# A minibinder against an NADP-dependent oxidoreductase domain

The starting design is a 73-residue minibinder that lays its strands against an NADP-dependent oxidoreductase domain-containing protein from leotiomyceta.

Target: MPTIQGKEVGPIGLGLMGFTWRANPCSQEQAFETMRAALANGCNFWNGGEFYGPPEYNSLVLLERYFEKYPEDADKVLISIKGGINPKTYMSDASPENTRRSLDDSIAQLKGRKKLDLFEFGRRDQNVPMEETFKLIQEEYINTGKLGGISLSEVRAETIHEAVKYVKVEAVEVELSL

Starting design: DDDDDKGKYVFVDIDMDKDGDVGPSIRINLIVGVLEEDKEYTLKIDTSKFDLTVKAKKTGSTITVTVTLVKKN

Folding the sequences together gives this model.
């Protein structure tokens, strides 16, 4: 079994986008039933996003409510949350200000019910040196215990090779749709 | 560098409510770097509204994903 952040993870994980980021989401109870059933069968790596849904019902809101109802599952699940998006433009923004905002807001929304295991970067912000952003995260969030680590949703080897100079990359997402 | 891609994964989207009716839309992830050659992995997600089976198998550079969905009612 592969491990991430010291947790064994199943080879098939669950994406949370479809539970909250759509016009007519399923009921929260149906989402929880699906998440519980997935976990019962070893699917314990869950991926969400700060802006996967409206502010009142995004991936973080769903997760906070899930772990409020099922606190025993918090230690079983590893979450990876996409962030680093500017809330006004909805474009990548790796500035120190937005990086801190995204991390702090994501952690706060979980209300201490679940540690933010992985913060996931999607599209690279070409205007900010990767060194600056990842050193900030390593020093202010990972070294202090607020964040477990980093994941990327980009497959280019050159980006991964550059990032590992500054931070351990725990996971890399590649999108495949059926 | 450790070329062990244990944390590499892909998403597979399963939209069980394409017409906008209330229902689940499920995305699954495949953690590709940990799939053993020619080993089939199975995830079953059985709920009150559906039974979902996802199978994944790596053969060389090819990953085969089989999705079986049975809606209830």
């Amino acid at each position: 079994m592969p491990t991430i952040q010291g947790k064994e993870v199943g080879p098939i994980g669950l994406g949370l986008m479809g539970f909250t980021w759509r016009a007519n989401p399923c009921s929260q109870e149906q989402a929880f039933e699906t998440m519980r059933a997935a976990l019962a069968n070893g699917c314990n790596f869950w991926n969400g996003g700060e802006f996967y849904g409206p502010p009142e019902y995004n991936s973080l809101v769903l997760l906070e409510r899930y772990f409020e109802k099922y606190p025993e599952d918090a230690d079983k699940v590893l979450i990876s949350i996409k962030g680093g998006i500017n809330p006004k433009t909805y474009m990548s923004d790796a500035s120190p200000e937005n990086t801190r905002r995204s991390l702090d807001d994501s952690i706060a929304q979980l209300k201490g019910r679940k540690k933010l295991d992985l913060f996931e970067f999607g599209r690279r912000d070409q205007n900010v040196p990767m060194e600056e952003t990842f050193k900030l995260i390593q020093e202010e969030y990972i070294n202090t215990g607020k964040l477990g680590g980093i994941s990327l949703s980009e497959v280019r080897a050159e980006t991964i090779h550059e990032a590992v100079k500054y931070v351990k990359v725990e996971a890399v997402e590649v999108e495949l749709s059926l | 560098d450790d070329d062990d891609d244990k944390g590499k994964y892909v998403f597979v989207d399963i939209d069980m409510d394409k017409d906008g009716d209330v229902g689940p839309s499920i995305r699954i992830n495949l953690i590709v770097g940990v799939l053993e050659e020619d080993k089939e992995y199975t995830l079953k997600i059985d709920t009150s509204k559906f039974d979902l089976t996802v199978k994944a198998k790596k053969t060389g550079s090819t990953i085969t994903v089989t999705v079986t969905l049975v809606k209830k009612n």

The binder's first strand pairs with target Val172 and Val174, and its second with target Pro11, Gly13 and Gly15. Its third lies against the target helix bearing Glu33, Thr34 and Ala38. All structures and outcomes here are computed predictions, not measurements. Each candidate adds substitutions to the reference, the best design so far.

## The loops and the beginning of the second strand

Q: Binder Gly23 only grazes target Arg22, Cys26 and their neighbors, while binder Val34 rests on target Pro2 and Pro11. Is G23P + V34F expected to increase affinity?

A: Yes, a large increase is expected, and this becomes the reference. Pro23 settles against target Phe19 and Cys26, Phe34 additionally reaches target Ile4 and Val9, and binder Asp21 gains hydrogen bonds to target Ser27. A stiffer loop and more buried nonpolar surface could both contribute.

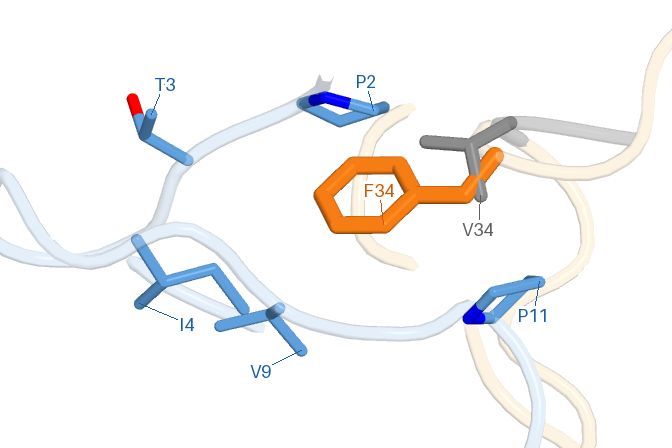
V34F beside target Pro2, Ile4, Val9 and Pro11, with the old side chain gray, the new one orange and target residues blue. Only one of the repeated predictions is pictured each time, with dashes for its possible hydrogen bonds; only those that persist from model to model count as bonds in the text.

Q: Binder Ser25 hydrogen-bonds to target Arg22. Is S25T likely to make the binder stickier?

A: No, it is predicted to be less sticky. Threonine keeps the hydrogen bond, so the contacts leave the decline unexplained. Ser25 stays.

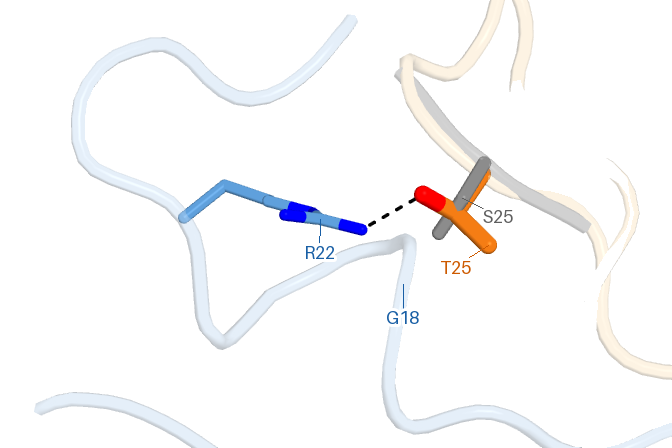
S25T with target Gly18 and Arg22.

Q: Binder Pro23 sits against target Phe19 and Cys26. How does P23I compare with the reference in predicted affinity?

A: It falls short. Ile23 merely brushes target Cys26, and binder Asp21 loses its bonds to target Ser27. Proline's ring probably holds the loop in a shape that a nonpolar side chain alone cannot maintain.

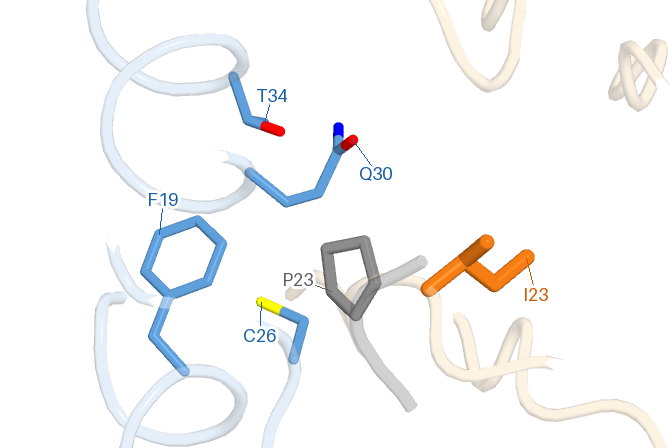
P23I with target Phe19, Cys26, Gln30 and Thr34.

Q: Binder Lys8 leans on target Val174. Should I expect K8Y to boost binding?

A: No, expect essentially no change. Tyr8 leans on target Val172 instead, apparently an even trade, and the reference keeps lysine.

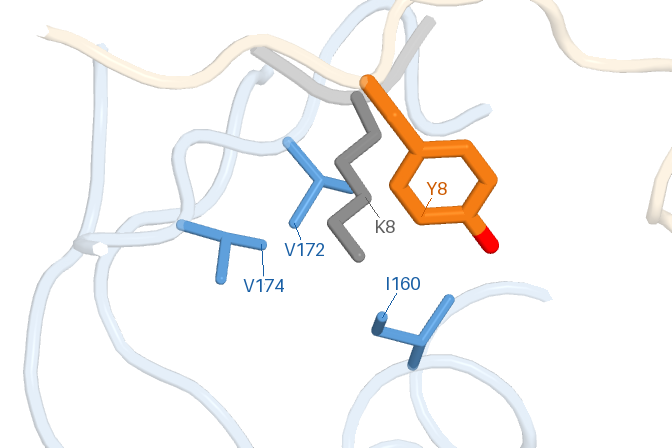
K8Y with target Ile160, Val172 and Val174.

Q: Binder Phe34 covers target Pro2, Ile4, Val9 and Pro11, and binder Ile45 meets target Thr34 and Ala38. Suppose someone swapped in F34N + I45L. Would that upgrade binding?

A: No, the prediction is a downgrade. Asn34 hydrogen-bonds to the target backbone at Val9 and Gly10 but gives up packing on Ile4 and Val9. Leu45 shifts from target Thr34 to Ala37. Polar bonds may be poor compensation for lost nonpolar cover, though either substitution could be responsible.

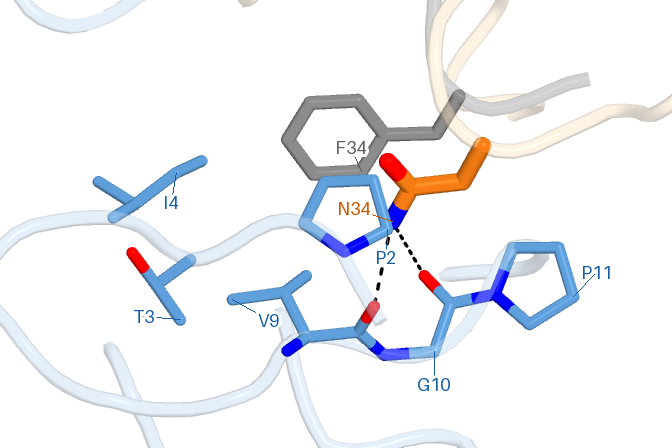
F34N with target Pro2, Ile4, Val9, Gly10 and Pro11.

Q: Binder Ile26 lightly touches target Leu14 and Thr34. Does predicted binding survive I26V intact?

A: No, it weakens. The shorter valine no longer reaches target Thr34, and binder Asp21 loses its bonds to target Ser27. Even light contact here may help seat the neighboring loop.

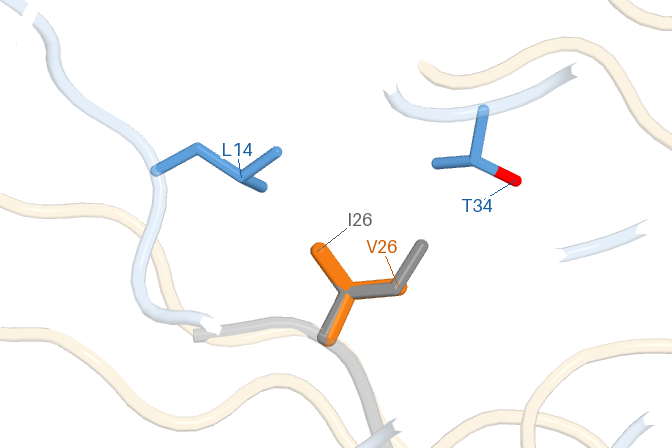
I26V with target Leu14 and Thr34.

## Along the second strand

Q: Binder Ile31 pairs its backbone with target Pro11 and packs against that residue and target Phe45. Is I31F expected to increase affinity?

A: Yes, an increase is expected, making this the new reference. Phe31 preserves those contacts and extends to target Ile4 and Val9. The broader ring probably covers more of the hydrophobic patch that binder Phe34 also occupies.

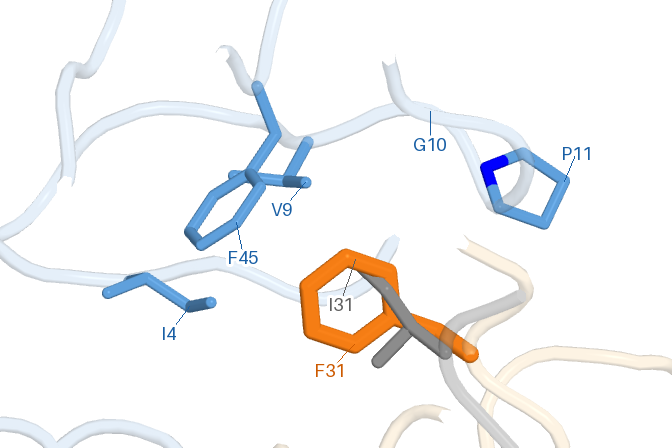
I31F with target Ile4, Val9, Pro11 and Phe45.

Q: Binder Pro23 rests on target Phe19 and Cys26, while binder Asn29 pairs with and lies against target Gly13. Is P23L + N29H likely to make the binder stickier?

A: No, it is likely less sticky. His29 adds contacts with target Leu14, Gly15 and Asn47, including a hydrogen bond to the Gly15 backbone. However, Leu23 hardly touches the target, and the bonds to target Ser27 disappear. That echoes P23I, leaving histidine's own effect unknown.

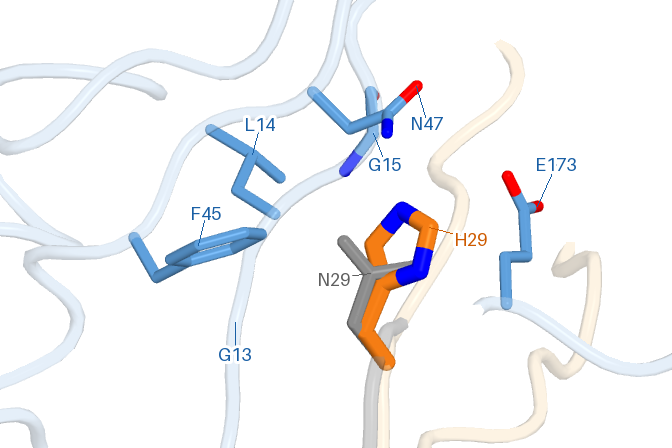
N29H with target Gly13, Leu14, Gly15 and Asn47.

Q: Binder Asn29 touches just target Gly13. How does N29L compare with the reference in predicted affinity?

A: It outperforms the reference and replaces it. Leu29 keeps the backbone pairing and also packs against target Leu14, Phe45 and Asn47. Binder Tyr9 loses its hydrogen bonds to target Asn47 and Glu120, so filling this space with a nonpolar side chain seems to be worth more than those bonds.

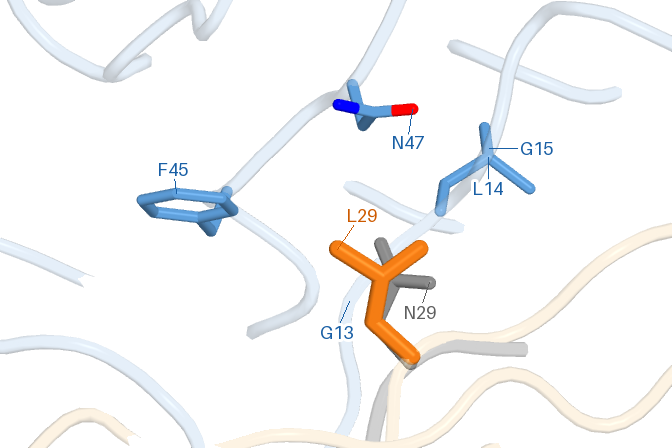
N29L with target Gly13, Leu14, Phe45 and Asn47.

Q: Binder Ile26 still only skims target Leu14 and Thr34. Should I expect I26F to boost binding?

A: No, expect a steep decline. Phe26 makes fuller contact with both target residues, so contacts alone do not explain the result. Since valine also fares worse, the site may be sized for isoleucine, with too little room for a ring.

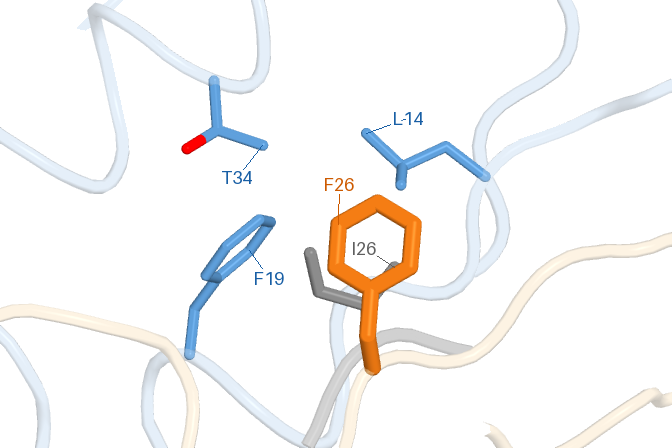
I26F with target Leu14, Phe19 and Thr34.

## The flanking strands and loops

Q: Binder Lys18 touches target Asn24, while binder Thr47 hydrogen-bonds to target Gln30 and packs against Glu33. Suppose someone swapped in K18W + T47K. Would that upgrade binding?

A: No, a major downgrade is predicted. Trp18 finds no steady partner. Lys47 keeps the hydrogen bond and forms a salt bridge with target Glu33, but binder Phe50 loses target Thr34. The new charge pair may not offset the disturbed packing, and neither substitution can be singled out.

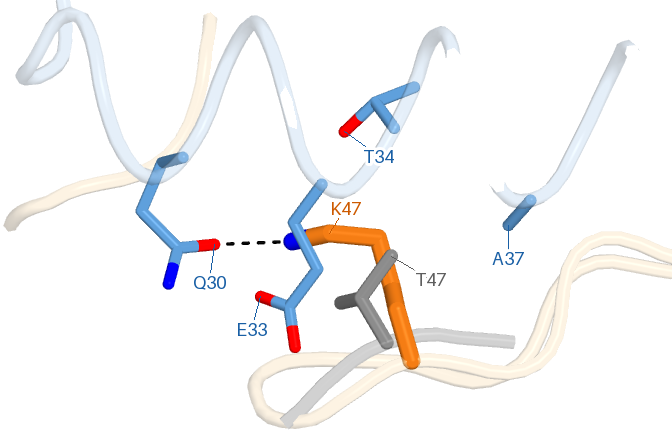
T47K with target Gln30, Glu33, Thr34 and Ala37.

Q: Binder Val22 makes only glancing contact with target Cys26 and Gln30. Does predicted binding survive V22L intact?

A: Yes, it is about the same. Leu22 also just brushes target Cys26, suggesting that this side chain contributes little. Valine stays.

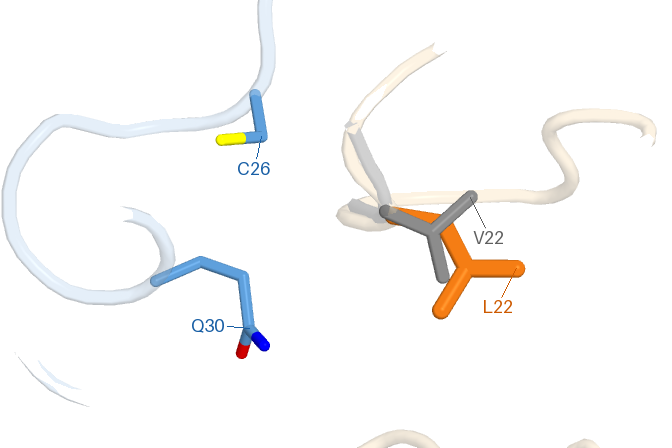
V22L with target Cys26 and Gln30.

Q: Binder Phe11 lies against target Asn47 and Glu173, and binder Val54 scarcely reaches target Ile12. Is F11K + V54R expected to increase affinity?

A: No; a large decrease is expected. Lys11 forms salt bridges with target Glu154 and Glu173 but leaves Asn47. Arg54 adds no contact, and binder Ile28 loses target Ile12. Charges are costly to bury, so either replacement might disrupt the interface or the binder's own core.

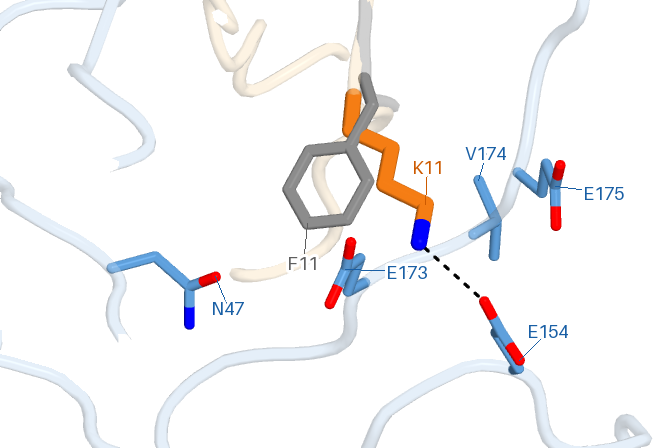
F11K with target Asn47, Glu154 and Glu173.

Q: Binder Phe11 touches target Asn47 and Glu173, and binder Pro23 touches target Phe19 and Cys26. Is F11Y + P23G likely to make the binder stickier?

A: No, it is predicted to be less sticky. Tyr11 retains only target Glu173, Gly23 barely makes contact, and the bonds to target Ser27 vanish again. This fits a loop that depends on proline, although tyrosine may share the cost.

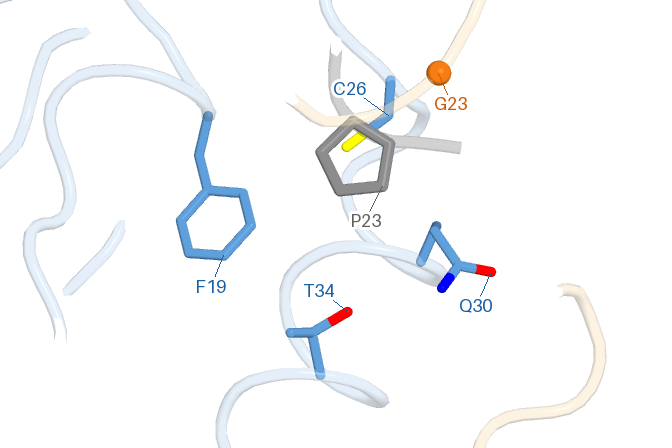
P23G with target Phe19, Cys26, Gln30 and Thr34.

Q: Binder Gly7 pairs its backbone with target Val172. How does G7N compare with the reference in predicted affinity?

A: It matches the reference closely and is not adopted. Asn7 keeps the pairing and adds a hydrogen bond to the backbone of target Glu170, which may simply replace a bond to water.

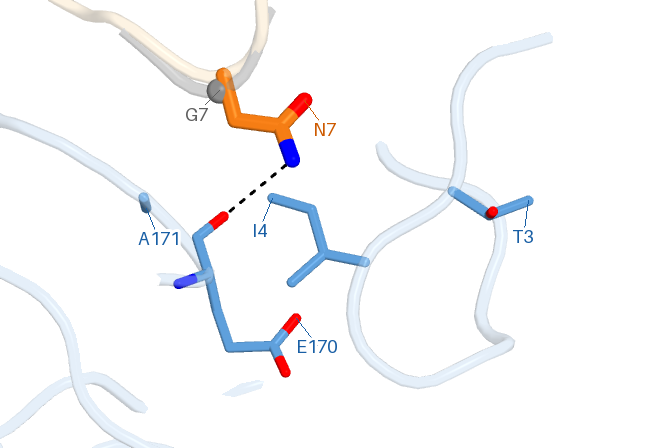
G7N with target Thr3, Ile4, Glu170 and Ala171.

## The second and third strands

Q: Binder Leu29 nestles against target Gly13, Leu14, Phe45 and Asn47. Should I expect L29F to boost binding?

A: No, expect a decline. The ring reaches target Gly15 and Glu173 but leaves Phe45, and binder Phe11 loses target Asn47. Leucine's smaller, branched shape probably fits this space better.

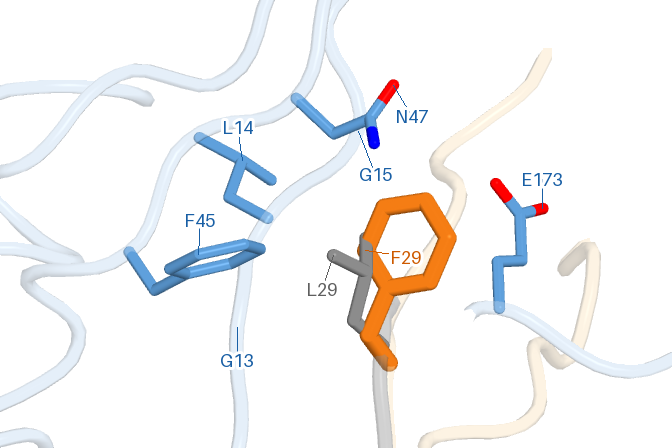
L29F with target Gly13, Leu14, Gly15, Phe45, Asn47 and Glu173.

Q: Binder Leu29 holds those same contacts, and binder Leu43 packs against target Ile12, Asn41 and Cys43. Suppose someone swapped in L29F + L43R. Would that upgrade binding?

A: No, a downgrade is predicted. Phe29 again misses target Phe45, while Arg43 trades packing on target Asn41 for a hydrogen bond to its backbone. Because L29F alone already declines, this shows only that arginine does not rescue it.

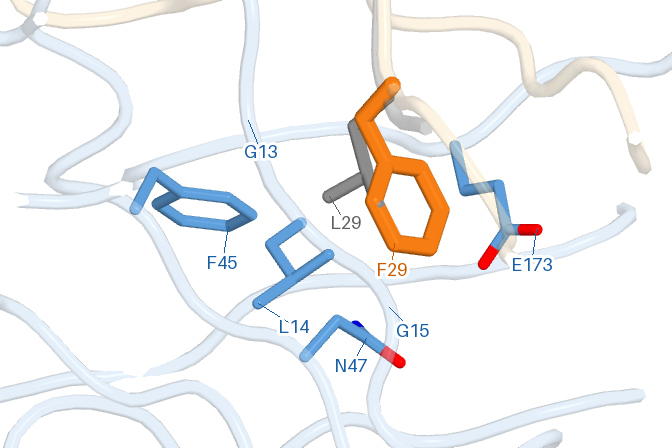
L29F with target Gly13, Leu14, Gly15, Phe45 and Asn47.

Q: Binder Leu43 meets target Ile12, Asn41 and Cys43, while binder Thr47 engages target Gln30 and Glu33. Does predicted binding survive L43K + T47M intact?

A: No, it weakens sharply. Lys43 keeps only target Ile12, and Met47 abandons both polar partners for target Ala37 and Ala38. Together they seem to unseat the third strand from its place on the helix, though their separate effects are unknown.

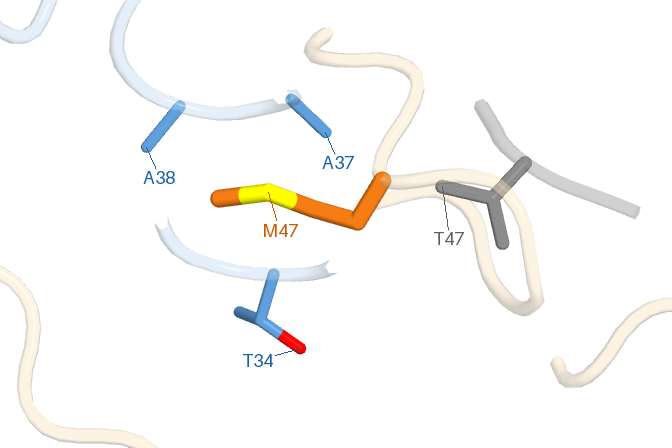
T47M with target Thr34, Ala37 and Ala38, the old binder overlaid on the new pose.

## What the target wants

The best design carries G23P + N29L + I31F + V34F. It has a confidently modelled interface and is predicted to bind far better than the start.

Final design: DDDDDKGKYVFVDIDMDKDGDVPPSIRILLFVGFLEEDKEYTLKIDTSKFDLTVKAKKTGSTITVTVTLVKKN

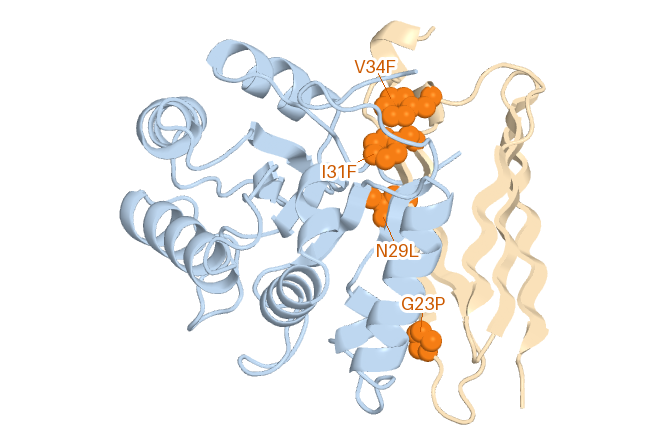
The whole final complex, with the target pale blue, the binder pale orange and side chains that differ from the start as orange spheres.

The predictions favor backbone pairing through the binder's first two strands, reinforced by well-fitted nonpolar side chains. Binder Phe31 and Phe34 cover the target patch around Ile4, Val9 and Pro11, Leu29 fills the space beside target Phe45, and Pro23 presents its loop to target Phe19, Cys26 and Ser27. Binder position 26 prefers isoleucine to valine or phenylalanine, and position 25 prefers serine to threonine.

Binder Phe11, Leu43 and Thr47 appear worth keeping, although they change only in paired substitutions. Positions 7, 8 and 22 tolerate the alternatives tried. The predictions argue against replacing Pro23, placing phenylalanine at 26 or 29, or giving up nonpolar packing for a new salt bridge or hydrogen bond.